Biochemist: We start with a 125-residue nanobody against PlyM22, with each chain numbered sequentially rather than by an antibody scheme.

Target: MARAKGLSRNMAAFLDMIGWSEIGDKLLAVSDDGYNVIVGSTPTKPKLFDDYAAHPQIYVKSVNSTAAGRYQILGKYATHYMAQLKLPDFAPASQDKIAIQLIRECKAVQLIEDGHIGRAITACKSRWASFEGAGYGQREHSIDDLISHFIAYGGVLAK

Starting nanobody: EVQLVESGGGVVQPGRSLRLSCAASGFTFAGYAMHWVRQAPGKGLEWIGNIFPTGTTKYNPSLKSLVTISRDDSTNTLYLQMNSLRAEDTAIYYCARPGPGVREGGDYLRSLEYWGKGTLVTVSS

The predicted pose of the binder on its target:
Amino acid sequence: MARAKGLSRNMAAFLDMIGWSEIGDKLLAVSDDGYNVIVGSTPTKPKLFDDYAAHPQIYVKSVNSTAAGRYQILGKYATHYMAQLKLPDFAPASQDKIAIQLIRECKAVQLIEDGHIGRAITACKSRWASFEGAGYGQREHSIDDLISHFIAYGGVLAK
Amino acid sequence: EVQLVESGGGVVQPGRSLRLSCAASGFTFAGYAMHWVRQAPGKGLEWIGNIFPTGTTKYNPSLKSLVTISRDDSTNTLYLQMNSLRAEDTAIYYCARPGPGVREGGDYLRSLEYWGKGTLVTVSS
């Protein structure tokens, strides 16, 4: 569950959907709800950081990535957004705020709030490799599966 | 300077409950997983459990029914509630914090870098 304060129902559910999409149920269960997961983790071999003072900045050669946390934020993007948003750390609430800023840059905030989740997912596909149509050569979840999880996390679709 | 100070230890009768506290200073407490570890006389270190910044707890399966870990980020305090205490729960109880490294799986003890001096709990009639 997302930890930033003041989130709408739909924004919290959308963040939880991203966490499921990027991390998966089993790895979420054996970590700090995905917030301390380093890229390349599996449920049976999790790679975890337990110090949230900053993004861990660990390059994992086998996957050519520095992605870390619940939303798999790259190290350089964490540096950039932490400065822009004046975040004091890379703790769960700070990770949520970075993800919300990415969503805002995709112009998807109003889509999420209005419950147009398929359109919001499509608008954000360049930011998360696990979204349908992202095209980064990694496992993708269908828009239908993503929407099903959004609803399961308490999200409300537009009528 | 990272400082961890345990308190609340002492002599208790079997079957009773006890709450230990750990006062933390010198770091942003809310940003760290915090751990309890114990060492019974003549034994090695035994990891009890932890609590993450999210409030998620993980416990040593053999101790899960005995203990509850909680945290108060507004007072920088970690707690260990122990119930139905037995003689075998006699130990020095330590509060600990991880360092910046990467942990693989549930090898929590190797990740712990900062330790308090401990508080002694003696369970005796």
């Amino acid at each position: 569950m997302a930890r930033a304060k003041g989130l709408s129902r739909n924004m919290a559910a959308f963040l939880d959907m991203i966490g499921w999409s990027e991390i998966g149920d089993k790895l979420l269960a054996v970590s700090d709800d995905g917030y301390n997961v380093i890229v390349g983790s599996t449920p049976t071999k999790p790679k975890l950081f337990d110090d949230y003072a900053a993004h861990p900045q660990i390059y994992v050669k086998s996957v050519n990535s520095t992605a870390a946390g619940r939303y798999q934020i790259l190290g350089k993007y964490a540096t950039h957004y932490m400065a822009q948003l004046k975040l004091p750390d890379f703790a769960p609430a700070s990770q949520d705020k970075i993800a919300i800023q990415l969503i805002r840059e995709c112009k998807a905030v109003q889509l999420i709030e209005d419950g147009h989740i398929g359109r919001a997912i499509t608008a954000c596909k360049s930011r998360w490799a696990s979204f349908e149509g992202a095209g980064y050569g990694q496992r993708e979840h269908s828009i239908d599966d993503l929407i099903s999880h959004f609803i399961a996390y308490g999200g409300v679709l537009a009528k | 300077e990272v400082q961890l100070v345990e308190s609340g230890g002492g002599v208790v009768q079997p079957g009773r409950s006890l709450r230990l506290s750990c006062a933390a200073s010198g770091f942003t407490f809310a940003g760290y997983a915090m751990h309890w570890v114990r060492q019974a006389p003549g034994k090695g270190l035994e990891w009890i459990g932890n609590i993450f910044p999210t409030g998620t707890t993980k416990y040593n399966p053999s101790l899960k029914s005995l203990v509850t870990i909680s945290r108060d980020d507004s007072t920088n305090t970690l707690y260990l509630q122990m119930n139905s205490l037995r003689a075998e729960d006699t130990a020095i109880y330590y509060c600990a914090r991880p360092g910046p490294g990467v942990r693989e799986g549930g090898d929590y003890l190797r990740s712990l870098e900062y330790w308090g001096k401990g508080t002694l709990v003696t369970v005796s009639s």

How does it sit?

Structural biologist: In CDR1, Gly31 forms a backbone hydrogen bond with target Tyr52, and Tyr32 hydrogen-bonds to target Asp51. In CDR2, Phe52, Pro53 and Thr54 cover a patch around target Asp32 and Pro92, while Lys58 reaches the backbone of target Ala29. CDR3 runs along the target from Pro46 to Asp50, a stretch that includes a short strand. All the structures and binding outcomes here are computer predictions, not measurements.

Biochemist: What does G106F do in the first round?

Structural biologist: It is predicted to bind more tightly and becomes the running best. Gly106 in CDR3 has no steady contact, whereas phenylalanine lies against target Val30 and Pro46. The ring probably helps by covering nonpolar surface that glycine cannot reach.

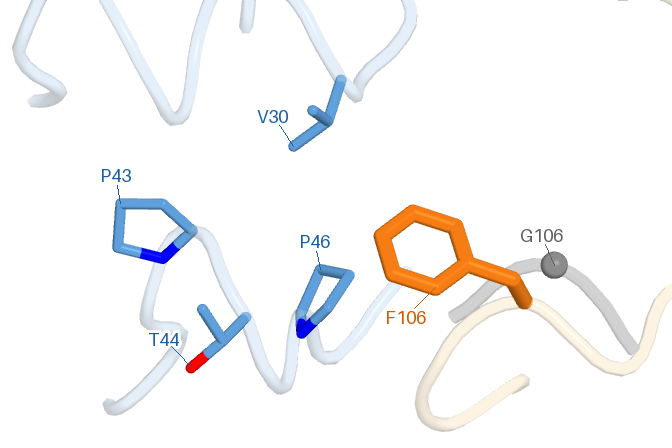
G106F, with the old residue in gray, the new in orange, and target Val30, Pro43, Thr44 and Pro46 in blue. Each close-up shows one of several predicted models, with close polar atoms joined by dashes; the description keeps to bonds found in a majority of the models.

Biochemist: What about R103H with F106S?

Structural biologist: That is a large predicted loss. In the running best, Arg103 of CDR3 rests on target Leu48, bonds to its backbone and forms a salt bridge with target Asp50. Histidine is shorter and mostly neutral, and serine removes the ring at 106. The variant cannot be placed reliably on the target, so its contacts are unknown.

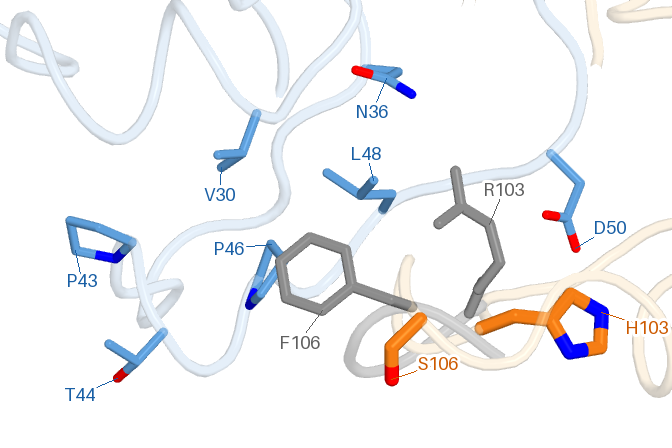
R103H and F106S, with target residues including Val30, Pro46, Leu48 and Asp50.

Biochemist: And G31I together with F52N?

Structural biologist: The modelled interaction gets weaker. Binder Ile31 loses the backbone bond to target Tyr52 and only grazes that area, while binder Asn52 hardly reaches target Asp32, where phenylalanine rested. The nanobody also shifts, and its Val102 leaves target Lys47. Either swap could be disturbing the fit.

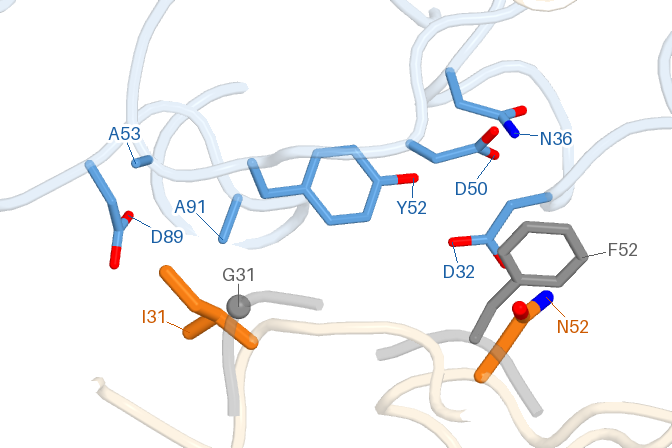
G31I and F52N, with target residues including Asp32, Tyr52, Ala53 and Asp89.

Biochemist: How does P100V fare?

Structural biologist: It is expected to hurt. Proline and valine at this CDR3 position both just brush target Asp51, so the contacts don't explain it.

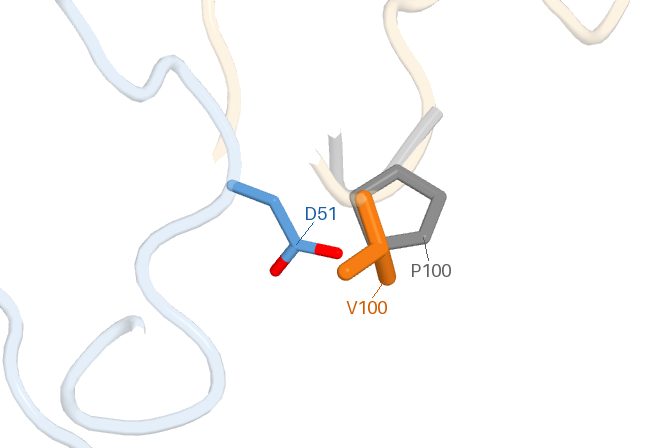
P100V beside target Asp51.

Biochemist: Suppose P53I is paired with R103V.

Structural biologist: That design is predicted to bind more weakly. Binder Val103 keeps the backbone bond to target Leu48 but gives up the packing there and the salt bridge to target Asp50. Binder Ile53 touches target Pro92 as well as Tyr52. Nearby, binder Phe52 gains target Ser31, and binder Thr54 gains a backbone bond to target Asp32 but leaves Tyr35 and Pro92. Binder Gly31 loses its backbone bond too, so the cost could arise at either site.

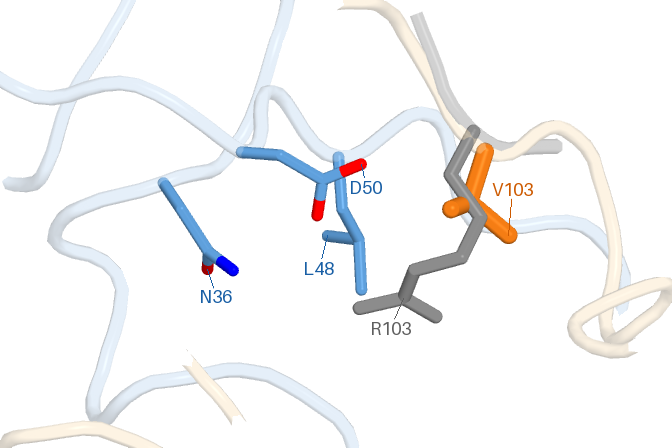
R103V with target Asn36, Leu48 and Asp50.

Biochemist: What happens with R103A and F106W?

Structural biologist: The modelled interaction gets much weaker, and there is no trustworthy arrangement from which to read contacts. Alanine cannot replace arginine's salt bridge, and tryptophan may be too bulky where phenylalanine fits, but both explanations are inferences.

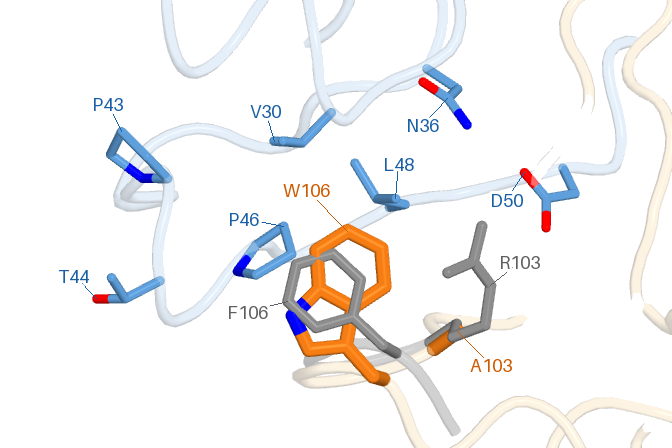
F106W and R103A, with target residues including Val30, Pro46, Leu48 and Asp50.

Biochemist: And Y32K with R103F?

Structural biologist: A predicted loss. Binder Lys32 forms salt bridges with target Asp50 and Asp51, replacing tyrosine's packing and hydrogen bond, while binder Phe103 keeps only the backbone bond to target Leu48. Some contacts appear elsewhere, including a backbone bond from binder Gly101 to target Asp50, and binder Thr54 leaves target Tyr35. The new charge pairs apparently don't make up for what is removed.

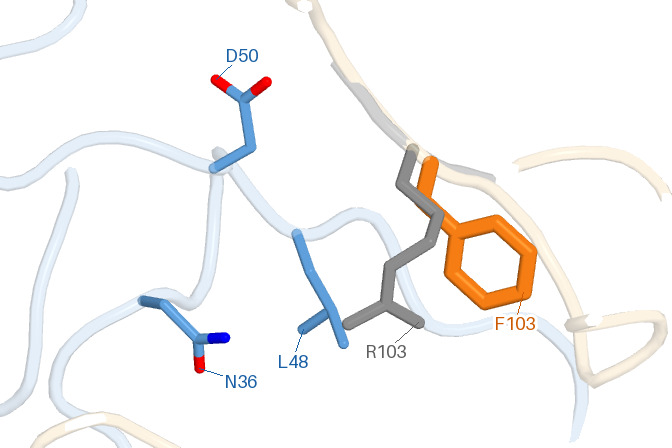
R103F with target Asn36, Leu48 and Asp50.

Biochemist: What does G31H do on its own?

Structural biologist: It brings a large predicted gain and joins Phe106 in the running best. Histidine keeps the backbone bond to target Tyr52, nestles against target Tyr52, Ala53 and Asp89, and hydrogen-bonds to that aspartate. Binder Tyr32, Lys58 and Pro100 also settle against target Asp50, Val30 and Asp51, respectively. A flat, polar ring seems to suit this site. Branched isoleucine offers no side-chain hydrogen bond, though its round included another swap.

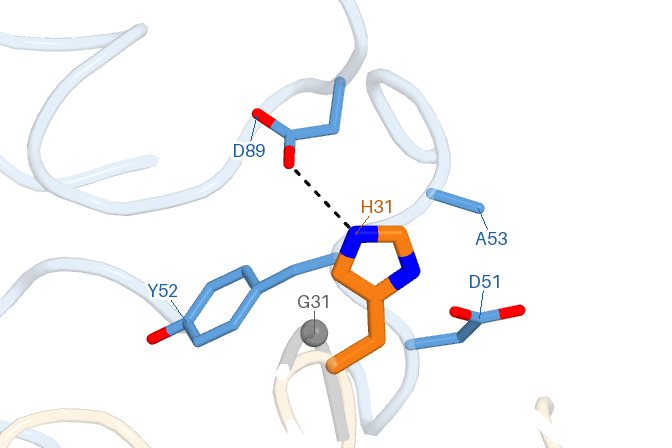
G31H with target Asp51, Tyr52, Ala53 and Asp89.

Biochemist: How about F106D?

Structural biologist: Predicted binding weakens. Binder Phe106 now covers target Val30, Thr44 and Pro46, while aspartate finds no lasting contact, plausibly because a charged group is poorly suited to this largely nonpolar patch. Binder Pro100 also leaves target Asp51, and binder Glu104 loses a salt bridge with target Lys47.

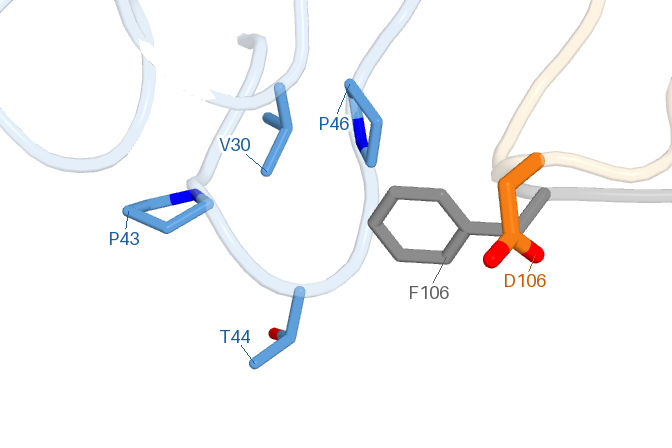
F106D with target Val30, Pro43, Thr44 and Pro46.

Biochemist: What comes of F52Q plus E104V?

Structural biologist: The pair is expected to hurt. Binder Gln52 still meets target Asp32 but not Ser31. Binder Val104 lies against target Lys45 and Lys47, but cannot form glutamate's salt bridge to the latter. Losing the ring, the charge or both may be responsible.

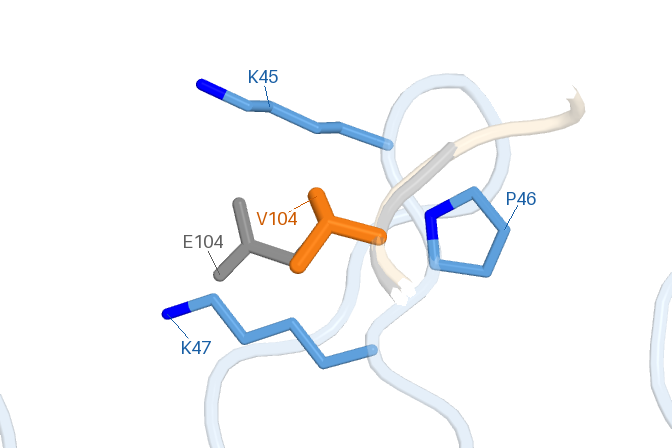
E104V with target Lys45, Pro46 and Lys47.

Biochemist: And Y32L with G99D?

Structural biologist: This variant is predicted to bind more weakly. Binder Leu32 still touches target Asp51, but loses the hydrogen bond to it and the contact with target Asp50. Binder Asp99, like glycine, only skims Asp50, and its charge may be unwelcome beside that acidic loop. The loss comes despite a backbone bond gained between binder Gly101 and target Asp50.

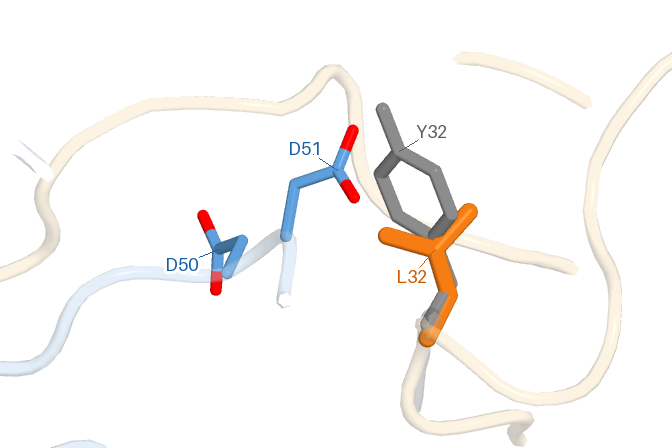
Y32L with target Asp50 and Asp51.

Biochemist: What if F106G puts the glycine back?

Structural biologist: The modelled interaction weakens, so Phe106 stays. The contacts with target Val30, Thr44 and Pro46 vanish with no other contact changing, which supports the idea that the ring itself contributes.

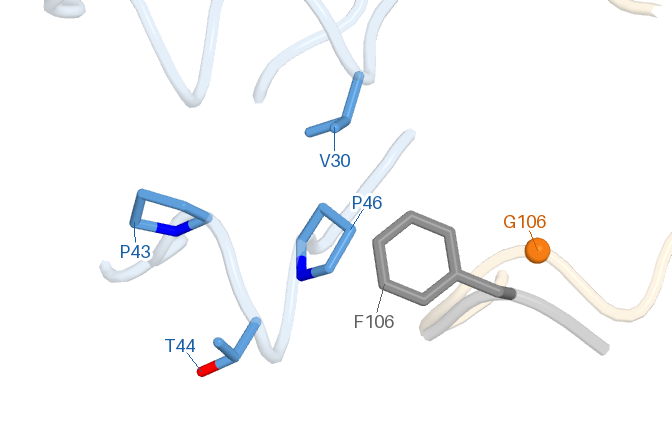
F106G with target Val30, Pro43, Thr44 and Pro46.

Biochemist: How do Y32F and F52Y do together?

Structural biologist: They are expected to help, and both enter the running best. Binder Phe32 stays against target Asp50 and Asp51 without tyrosine's hydrogen bond, so that bond looks dispensable. The binder's new Tyr52 keeps contact with target Asp32 but loses Ser31. These contacts don't account for the gain, and neither swap can be credited alone.

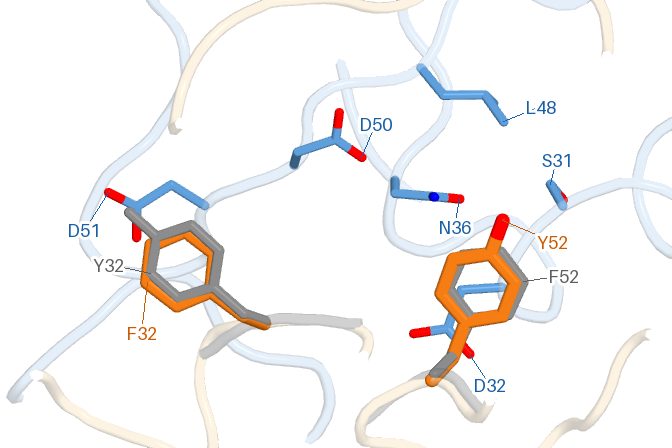
F52Y and Y32F, with target residues including Ser31, Asp32, Asp50 and Asp51.

Biochemist: What about G101S?

Structural biologist: It gives a predicted loss. Binder Gly101 makes a backbone hydrogen bond with target Asp50, whereas serine has only glancing contact with target Leu48 and Asp50. Glycine can adopt backbone angles that other residues find costly, and the bond may depend on that.

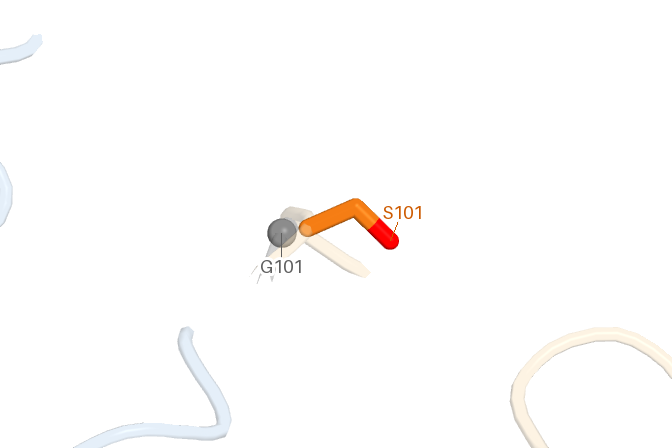
G101S, with no target residue close enough to be drawn.

Biochemist: And P53V combined with P100Y?

Structural biologist: The design is predicted to bind more tightly, and both swaps are carried forward. Binder Val53 keeps the contact with target Tyr52 and adds target Pro92. It and binder Thr54 gain backbone hydrogen bonds to target Asp32, perhaps because replacing proline frees a backbone NH. Binder Tyr52 regains target Ser31, and binder Tyr100 rests on target Asp51 as proline did. The swaps' shares can't be separated. The gain comes even though binder Val102 leaves target Ile58 and binder Arg103 loses its salt bridge, so that bridge seems not to be essential.

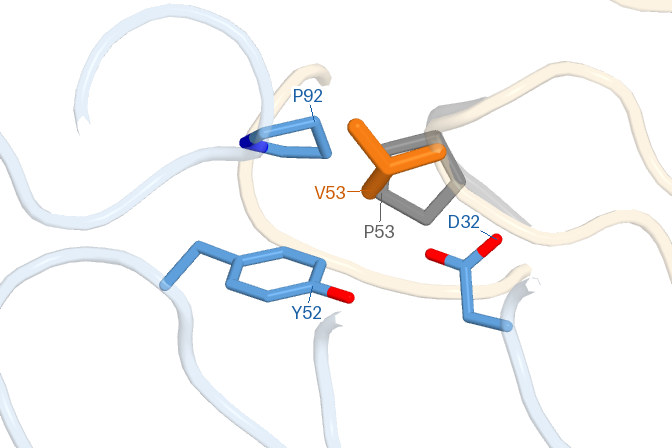
P53V with target Asp32, Tyr52 and Pro92.

Biochemist: What is the result of H31G with V102I?

Structural biologist: Predicted binding is far weaker. Binder Gly31 loses histidine's packing and the hydrogen bonds to target Tyr52 and Asp89. Binder Ile102 stays on target Lys47 but trades Ile38 for Ile58. Binder Phe32 and Gly101 lose their hold on target Asp50, although the Arg103 salt bridge returns. Given the G31H round, removing histidine is the likely main cause, but Ile102 may contribute.

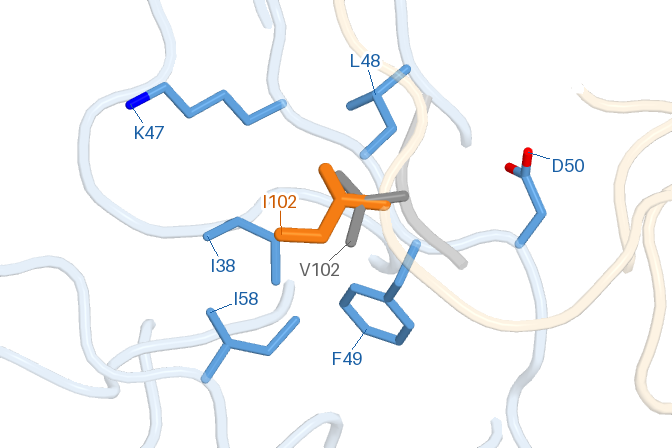
V102I, with target residues including Ile38, Lys47 and Ile58.

Biochemist: And T56V with G105Q?

Structural biologist: Together they are expected to hurt a great deal. Binder position 56 stays at the fringe of target Arg3 and Ser31 to Asp33 with either residue. Binder Gln105 touches target Val30, Pro46 and Leu48 and hydrogen-bonds to the Val30 backbone, and binder Val102 regains target Ile58. However, glycine's backbone bond to target Pro46 is gone. That pairing may matter more than the added contacts, though a cost from Val56 can't be excluded.

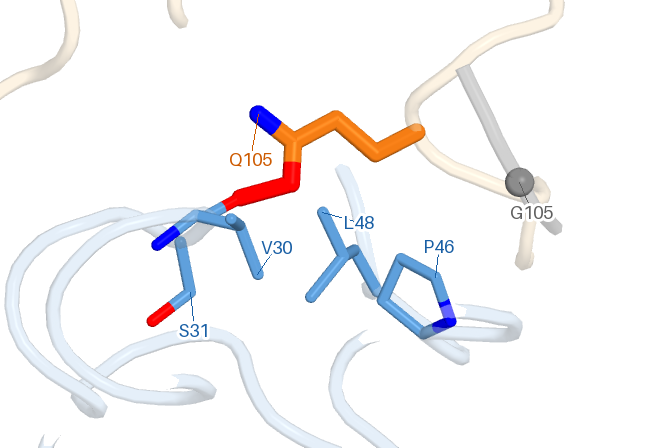
G105Q with target Val30, Ser31, Pro46 and Leu48.

Biochemist: Which design ranks highest overall?

Structural biologist: The one carrying G31H, Y32F, F52Y, P53V, P100Y and G106F. It is predicted to bind far more tightly than the start, with a confidently modelled interface.

Its sequence: EVQLVESGGGVVQPGRSLRLSCAASGFTFAHFAMHWVRQAPGKGLEWIGNIYVTGTTKYNPSLKSLVTISRDDSTNTLYLQMNSLRAEDTAIYYCARPGYGVREGFDYLRSLEYWGKGTLVTVSS

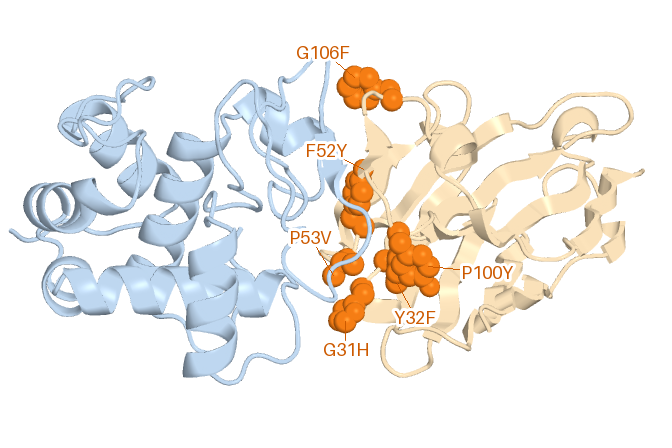
The whole final complex, with the target in pale blue, the binder in pale orange and side chains that differ from the start as orange spheres.

Biochemist: So what does this target want from a binder?

Structural biologist: The predictions most clearly favor histidine at binder position 31, fitting against target Tyr52, Ala53 and Asp89, and phenylalanine at 106, covering target Val30, Thr44 and Pro46. Single swaps support both.

They also favor a CDR3 whose backbone pairs with target Asp50, Leu48 and Pro46 through binder Gly101, Arg103 and Gly105. Every variant replacing Arg103 ranks lower, though each carries a second swap. Binder Val102 and Glu104 sit against target Lys47.

On the evidence of paired swaps, they favor aromatic rings at binder positions 32, 52 and 100 against the target's acidic loops, and valine at 53, which joins binder Thr54 in bonding to target Asp32.

They disfavor glycine or aspartate at binder position 106, valine at 100 and serine at 101, and less certainly the loss of the rings at 32 and 52 or a long side chain at 105. Extra contacts or salt bridges don't guarantee a predicted gain, especially when ring packing or backbone pairing is given up for them.